The target is a bacterial DNA helicase, or possibly one domain of it.

Target sequence: MSHYLISIEPEFLPQYDELPKDIKKKFKKQITLLKENPKHPSLKIHRLEGSDYWEFYVDDFYRCVFKQEGTIYKLYFVGTHKIIDRFR

Starting antibody Fv, numbered sequentially along each chain: VH: EVQLLESGPELVRLGASVKVSCKASGYDFTLYDMYWVKQSHGKSLEWIGYIFPFFDVTSYNQKFKGKATLTVDKSSSTAFMHLNSLTSEDSAVYYCARYYAVIGDVEYYDYWGQGTSVTVSS VL: DIVMTQAAPSVPVTPGESVSISCRSSKSLDDEDGNGRLYWFLQRPGQSPQLLIYRGSDLMSGVPDRFSGSGSGTAFTLRISKVEAEDVGVYYCMQYGNGPNTFGGGTKLDVK

Co-folded model of the target and the binder:
């Protein structure tokens, strides 16, 4: 059962829509984990240095940038290493 | 105003299947979890599972895996619950619901459908 | 799964009196801030459930302040001061702390 909610920020949708089909599949698995077990080691959740944003891993190359407000995870960006540079 | 309107009562045969619908209005259907709850006569409520429509992410109570399947039609803002291989133990009222634990400065509301009675007959 | 127990299946009450309804869980429901991950619902006759209390003690918007919730850990109480006719129904506690959400067996408020 879910204890956490997902909020989709406006910037997120275009980047998600551009993801490869196999990455979207992995992303859905990670969203399930985020909602039900955010401490799962595959998420590798950590704060982005020098910012108030956090990231979780989709896989070795793809990341999702988020903020947590209580039980809501607000998703801002998803993509490769390039997306993280926007938060530095 | 948020509203959840469920399909009408169902009288179905033992071993058959049934599909209950829940049409949402008054909010962005894709951005909120939709939960399903079973209430058998003389028994308490049981969570069946939920679906998050944006990603089509589902999670089921283990008791209902294989019995219930949750889907959505985003274009019509409608959630569906499919029950297979019906037995008398599946006779119940089934609710769809959208609700939250409240956090911070964001308002959350508890909204339930009116319930769908499913009666399984021999 | 967390087992939720409401020991009293029915509680008699006279209109205008106060009443308390108890709920116990098989595991602590406290979050890291000490708030219980517990809801209270009312189901009036012929109606769908209505959320009254979240986080063990926080009142939903539009719910009269004669309703209050208290408790932590494994023991929780819903109190209704000055019971009114509209308060008739079955009260359920529900945990959302671990695993599938589970409900207590319900406590009927039996107005005499």
């Amino acid at each position: 059962m879910s204890h956490y909610l997902i909020s989709i920020e406006p910037e997120f949708l275009p980047q998600y829509d551009e993801l490869p089909k196999d990455i979207k599949k992995k992303f859905k698995k990670q969203i399930t984990l985020l909602k039900e077990n955010p401490k799962h080691p595959s998420l590798k959740i950590h704060r982005l240095e020098g910012s108030d944003y956090w990231e979780f891993y989709v896989d070795d190359f793809y990341r999702c940038v988020f903020k947590q407000e209580g039980t809501i995870y607000k998703l801002y960006f998803v993509g490769t290493h390039k997306i993280i540079d926007r938060f530095r | 105003e948020v509203q959840l309107l469920e399909s009408g009562p169902e009288l179905v045969r033992l071993g058959a299947s049934v599909k209950v619908s829940c049409k949402a209005s008054g909010y962005d259907f894709t951005l909120y979890d939709m939960y399903w709850v079973k209430q058998s006569h003389g028994k308490s409520l049981e969570w069946i599972g939920y679906i998050f429509p944006f990603f089509d992410v589902t999670s089921y109570n283990q008791k209902f895996k294989g019995k219930a399947t949750l889907t959505v039609d985003k274009s019509s803002s409608t959630a569906f619950m499919h029950l297979n291989s019906l037995t008398s133990e599946d006779s119940a009222v089934y609710y769809c619901a959208r609700y939250y634990a409240v956090i911070g400065d964001v308002e959350y509301y508890d909204y339930w459908g009116q319930g769908t009675s499913v009666t399984v007959s021999s | 799964d967390i087992v939720m127990t409401q020991a009293a299946p029915s509680v008699p009450v006279t209109p205008g009196e106060s009443v308390s309804i108890s709920c116990r869980s098989s595991k602590s429901l406290d979050d890291e801030d000490g708030n219980g991950r517990l809801y209270w619902f009312l189901q009036r006759p012929g109606q769908s459930p209505q959320l009254l209390i979240y986080r063990g003690s926080d009142l939903m918007s539009g719910v009269p302040d004669r309703f209050s919730g208290s408790g932590s850990g494994t023991a929780f109480t819903l109190r209704i001061s000055k019971v009114e006719a509209e308060d008739v129904g079955v009260y359920y506690c529900m945990q959302y702390g671990n695993g599938p959400n589970t409900f207590g067996g319900g406590t009927k408020l039996d107005v005499k």

All structures and binding effects described here come from computation rather than measurement.

The first candidate, light-chain Y96N, is predicted to leave binding about the same. Tyr96, in CDR-L3, only grazes target His3, and the smaller Asn makes similarly faint contact with target Met1, Ser2 and His3. The ring seems to contribute little, and the starting design remains the running best.

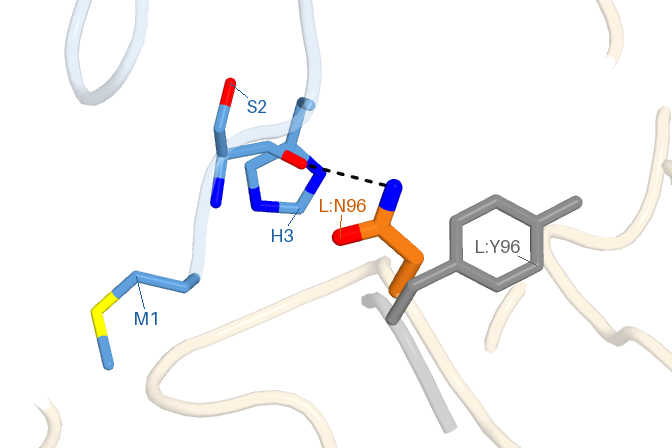
Light-chain Y96N, with the old side chain gray, the new one orange, and target Met1, Ser2 and His3 blue. The close-ups each come from a single predicted structure, whose polar contacts are dashed; the text follows the consensus of the predictions, so the two can differ.

Heavy-chain Y50F + light-chain Y96S is expected to reduce affinity sharply. Tyr50, in CDR-H2, lies against target Ser2 and Lys35 and hydrogen-bonds to Glu36. Phe lacks the hydroxyl for that bond, a plausible cause, but the candidate has no reliable bound structure, and Ser96 may share the blame.

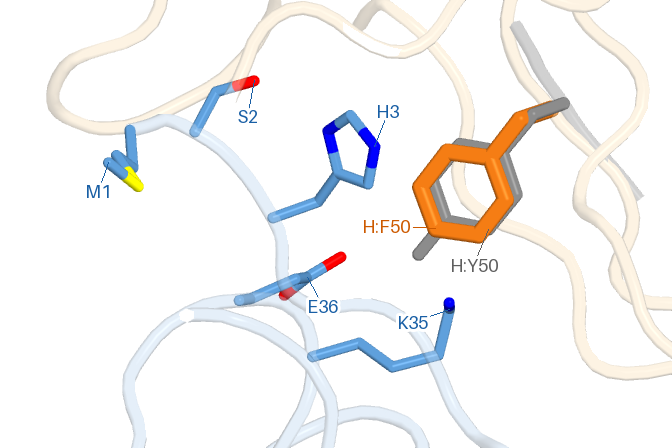
Heavy-chain Y50F with target Met1, Ser2, His3, Lys35 and Glu36.

With heavy-chain F54H, the antibody is far less likely to bind, by the model. Phe54, in CDR-H2, rests on target Ile8 and Leu13. No dependable pose emerges with His, whose polar ring is probably a poor partner for these aliphatic side chains.

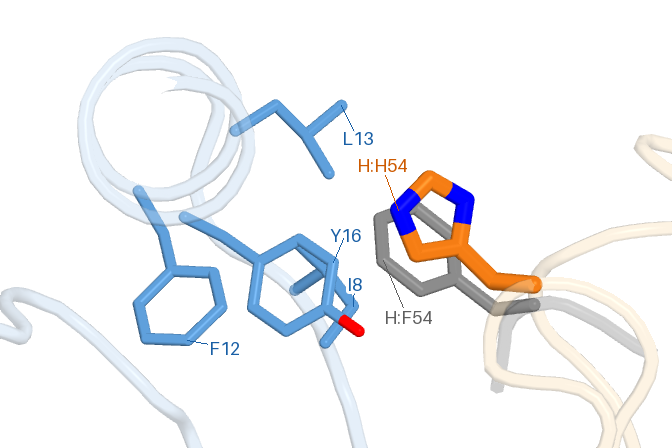
Heavy-chain F54H with target Ile8, Phe12, Leu13 and Tyr16.

Heavy-chain L31M + light-chain Y96N is predicted to boost binding. Met31, in CDR-H1, sits against target Ile8 as Leu did, while Asn96 brushes target Ser2 and His3. Since Y96N alone was neutral, the gain points to Met31, by itself or with Asn96; its flexible side chain may fit Ile8 more closely. Both changes enter the running best.

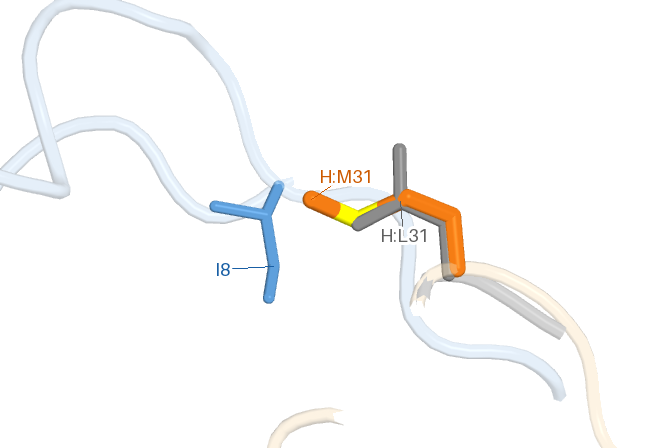
Heavy-chain L31M beside target Ile8.

Light-chain R37M has little effect on expected affinity and is not kept. Arg37, in CDR-L1, just reaches target His3 and Thr71, whereas Met makes no lasting contact. The positive charge at this edge appears dispensable.

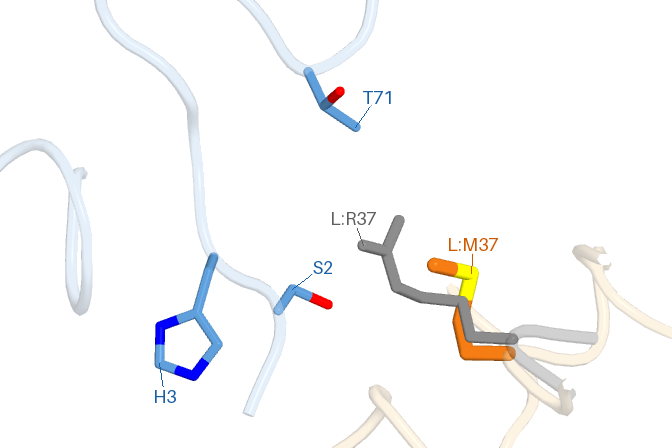
Light-chain R37M with target Ser2, His3 and Thr71.

Heavy-chain F54V + F55V is about as likely to bind as the running best, by the model. Val54 still meets target Ile8 and Leu13. Phe55 had nestled among target Ile8, Phe12, Tyr16, Phe27, Ile31 and Leu75, of which Val55 reaches only Tyr16 and Phe27.

The antibody also shifts. Heavy-chain Tyr50 trades target His3 for Ser2, heavy-chain Val57 loses target Thr32, heavy-chain Ala101 gains target Leu5, and light-chain Asn96 forms a backbone hydrogen bond with target His3. This rearrangement may offset the lost aromatic packing. Neither change is kept.

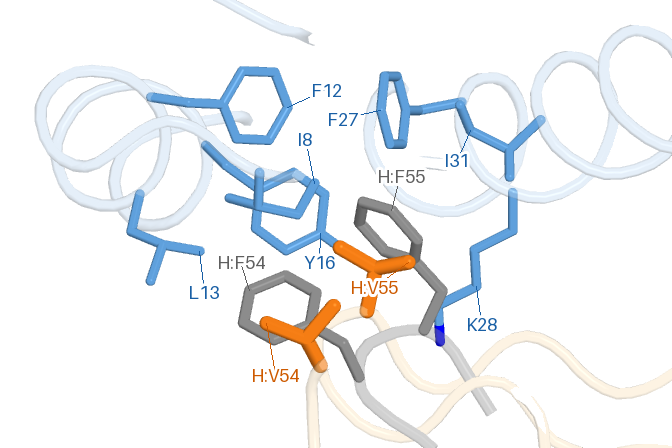
Heavy-chain F54V + F55V with target Ile8, Phe12, Leu13, Tyr16, Phe27, Lys28 and Ile31.

Heavy-chain V57Y is predicted to diminish binding greatly. Val57, in CDR-H2, presses against a target helix at Lys28 and Thr32. The Tyr candidate cannot be placed with confidence, perhaps because there is no room for a large ring so near the helix.

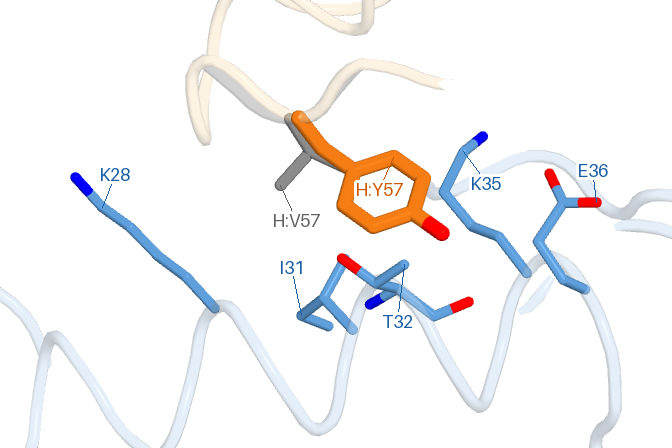
Heavy-chain V57Y laid onto the earlier pose, with target Lys28, Ile31, Thr32, Lys35 and Glu36.

Expected affinity holds steady with heavy-chain F52L. Leu preserves this CDR-H2 position's contact with target Ile6, suggesting that a nonpolar side chain suffices without a ring. Heavy-chain Phe54 gains target Tyr16, and heavy-chain Asp56 adds a backbone hydrogen bond to target Lys28, but with no net benefit, so Phe52 stays.

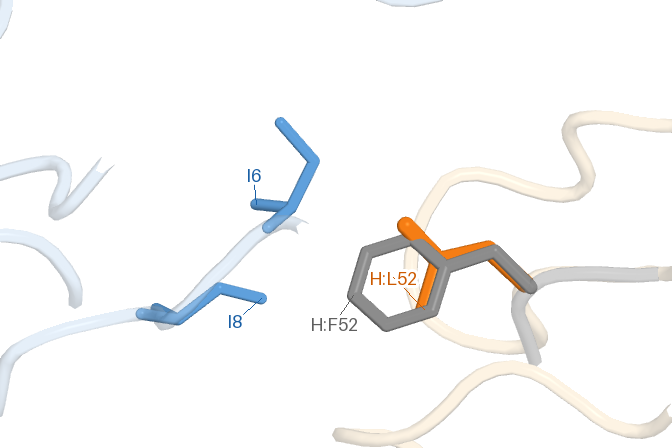
Heavy-chain F52L beside target Ile6 and Ile8.

Light-chain G97L makes no appreciable difference to predicted binding. Gly97, in CDR-L3, skims target Ser2, and Leu finds no steady partner. Its added hydrophobic surface apparently goes unused, and the change is dropped.

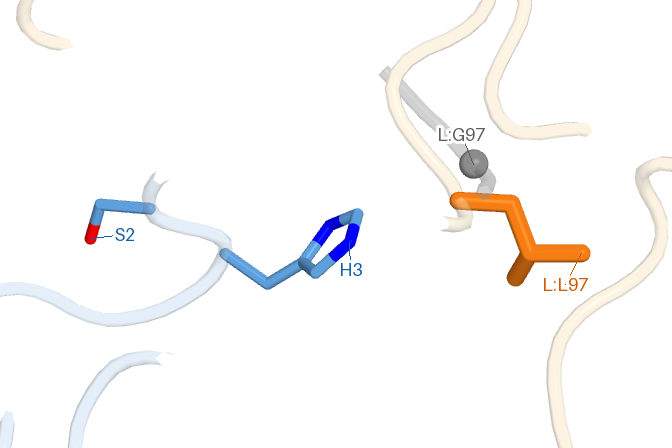
Light-chain G97L near target Ser2 and His3.

Heavy-chain D33N + Y50R is expected to reduce affinity severely. Asp33, in CDR-H1, forms a salt bridge with target Lys35, while Tyr50 lies against target His3, Lys35 and Glu36 and hydrogen-bonds to the last. Removing a negative charge and adding a positive one could make this region inhospitable to Lys35. No trustworthy pose results, and the two effects cannot be separated.

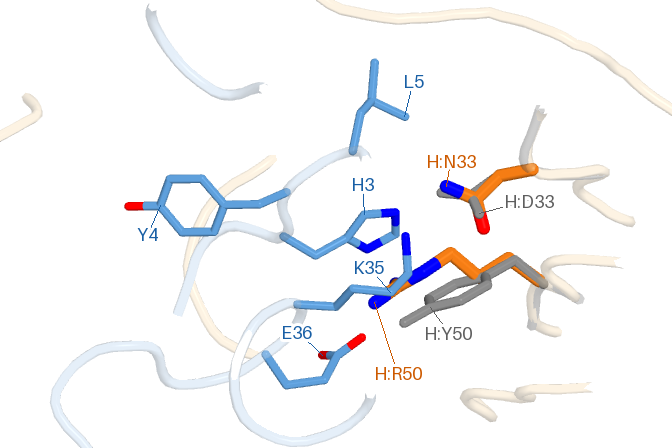
Heavy-chain D33N + Y50R laid onto the earlier pose, with target His3, Tyr4, Leu5, Lys35 and Glu36.

The candidate carrying heavy-chain F54W is less likely to bind, by the model. Trp touches target Ile8 and Leu13 just as Phe does, so the contacts do not explain the loss. Taken with the His and Val candidates, it suggests a preference for a wholly nonpolar side chain no larger than Phe.

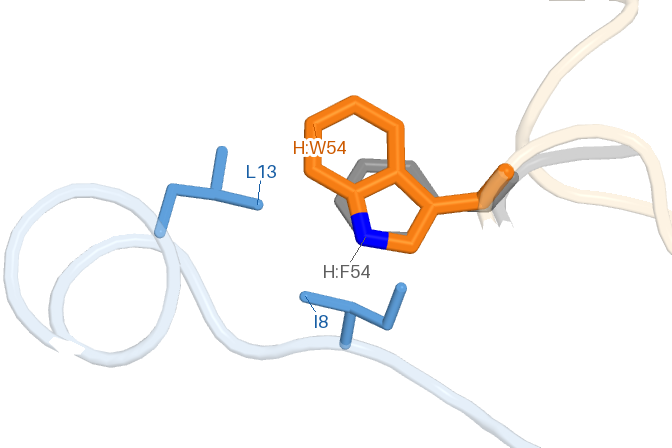
Heavy-chain F54W beside target Ile8 and Leu13.

Heavy-chain Y35L leaves predicted binding essentially unchanged. Tyr35, in CDR-H1, leans on target His3 and hydrogen-bonds to it, while Leu has no persistent target contact. That bond may be worth little more than the bonds to water it replaces. The running best retains Tyr35.

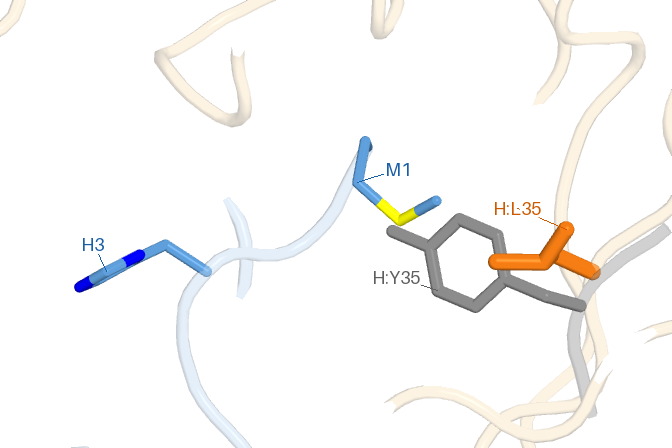
Heavy-chain Y35L with target Met1 and His3.

Heavy-chain V57D is predicted to diminish binding steeply. Val's packing on target Lys28 and Thr32 gives way to an uncertain pose. Although Asp might seem a good match for the lysine, the cost of stripping water from a carboxylate in a packed position probably outweighs any attraction.

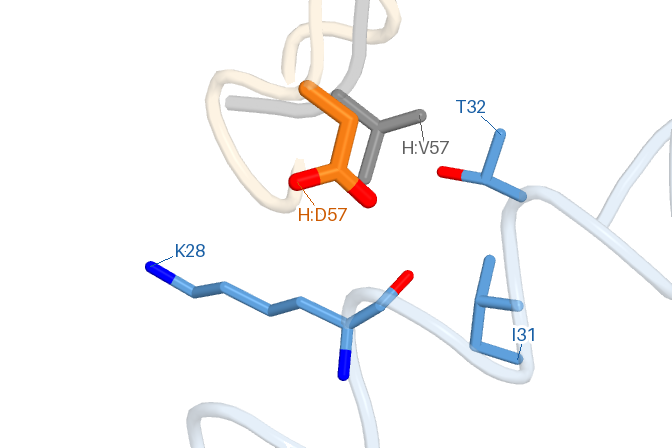
Heavy-chain V57D with target Lys28, Ile31 and Thr32.

Heavy-chain S59G is expected to enhance affinity. Ser59, in CDR-H2, hydrogen-bonded to target Glu36 in the starting design but only grazes it in the running best, as does Gly. The gains appear elsewhere: heavy-chain Asp33, Phe54 and Phe55 now reach target Leu5, Tyr16 and Lys28, respectively. Removing the side chain may let the loop settle more snugly. Gly59 is carried forward.

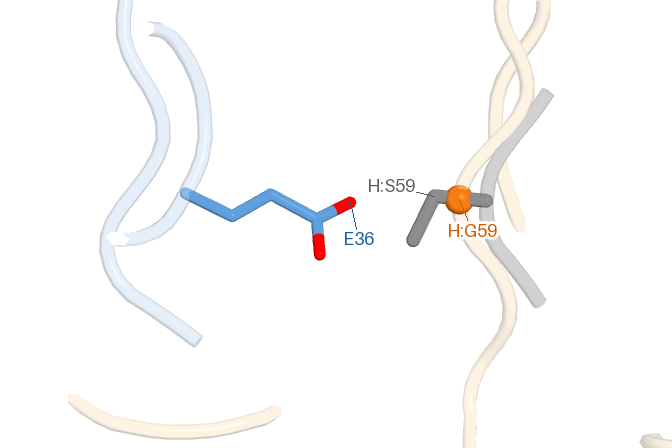
Heavy-chain S59G near target Glu36.

Heavy-chain I103H makes the antibody more likely to bind, by the model. Ile103, in CDR-H3, packs against target Ile72, whereas His only brushes Glu69 and Ile72, so local contacts do not explain the gain. Farther away, heavy-chain Asp56 forms a salt bridge and a backbone hydrogen bond with target Lys28, which leaves heavy-chain Phe55, and heavy-chain Val57 gains target Lys35. The benefit may therefore be indirect. This candidate becomes the running best.

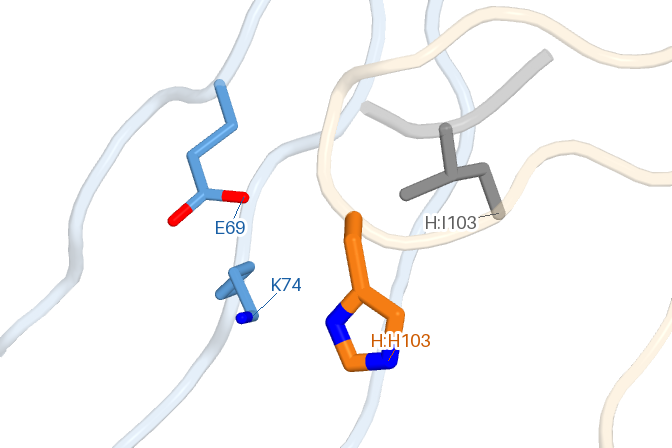
Heavy-chain I103H, with the old binder laid onto the new pose, near target Glu69 and Lys74.

Heavy-chain F52Y is predicted to diminish binding. Phe52 now contacts target Ile6 and Ile8, but Tyr keeps only Ile6. Target Lys28 returns to heavy-chain Phe55, losing its bonds to Asp56, and heavy-chain Val57 loses target Lys35. Since Leu was tolerated earlier, the added hydroxyl probably suits this nonpolar spot poorly and disturbs the loop.

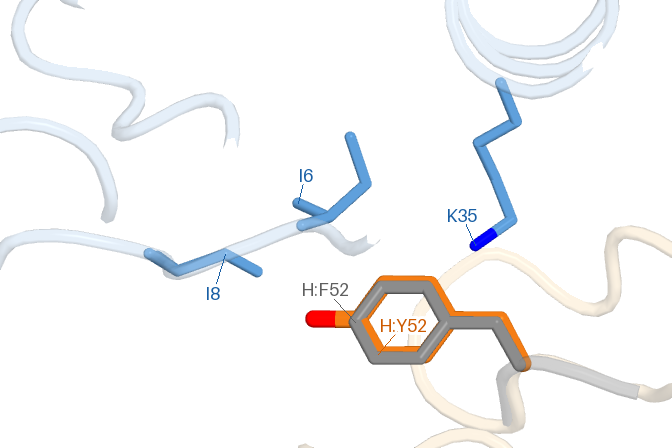
Heavy-chain F52Y with target Ile6, Ile8 and Lys35.

Heavy-chain V57M is expected to reduce affinity greatly. Met contacts target Ile31, Thr32 and Lys35 just as Val does in the running best, so its partners alone offer no explanation. Alongside Tyr and Asp, it suggests that the position needs compactness as well as hydrophobicity.

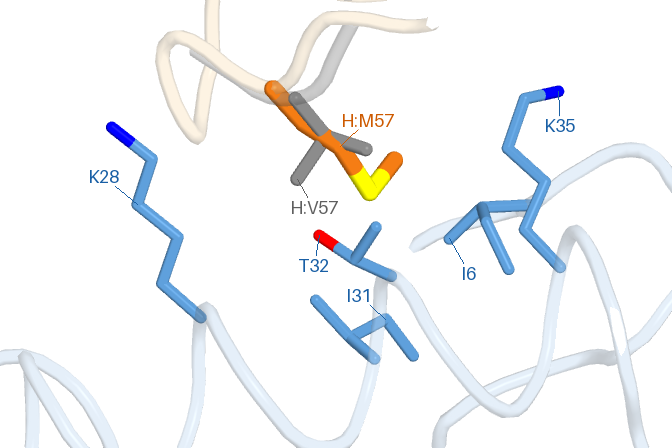
Heavy-chain V57M with target Ile6, Lys28, Ile31, Thr32 and Lys35.

The best design overall carries heavy-chain L31M + S59G + I103H and light-chain Y96N. Its interface is modelled with confidence, and it is predicted to bind far better than the starting design.

Final sequence: VH: EVQLLESGPELVRLGASVKVSCKASGYDFTMYDMYWVKQSHGKSLEWIGYIFPFFDVTGYNQKFKGKATLTVDKSSSTAFMHLNSLTSEDSAVYYCARYYAVHGDVEYYDYWGQGTSVTVSS VL: DIVMTQAAPSVPVTPGESVSISCRSSKSLDDEDGNGRLYWFLQRPGQSPQLLIYRGSDLMSGVPDRFSGSGSGTAFTLRISKVEAEDVGVYYCMQNGNGPNTFGGGTKLDVK

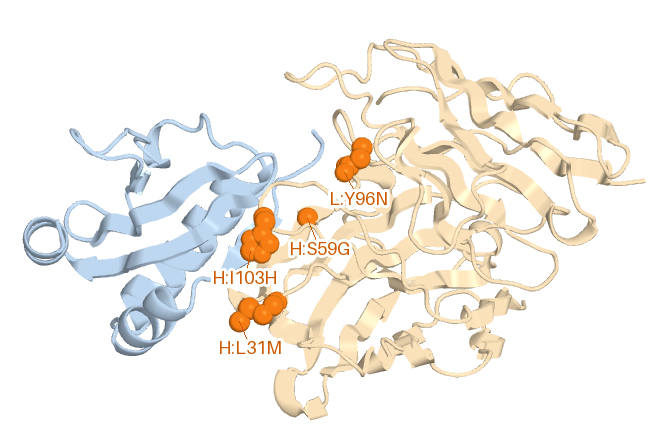
The final complex, with the target pale blue, the binder pale orange, and side chains that differ from the start as orange spheres.

Against this target, the predictions favor a nonpolar CDR-H2 surface. Heavy-chain Phe52, Phe54 and Phe55 cover the patch around target Ile6, Ile8, Leu13, Tyr16 and Phe27, with heavy-chain Met31 alongside. Leu at 52, or Val at both 54 and 55, is tolerated, but Tyr at 52 and His or Trp at 54 are disfavored. Heavy-chain position 57, against the target helix, appears especially strict: Val is strongly preferred over the larger or charged alternatives tried.

Beside that patch, the predictions favor keeping the heavy-chain Asp33 carboxylate for target Lys35 and the heavy-chain Tyr50 hydroxyl for target Glu36, although neither was changed alone. They also favor heavy-chain Gly59 and His103, whose benefits coincide with new contacts elsewhere, including the salt bridge from heavy-chain Asp56 to target Lys28. Aliphatic replacements near the target's N-terminal residues, at heavy-chain 35 or light-chain 37 and 97, offer no predicted gain.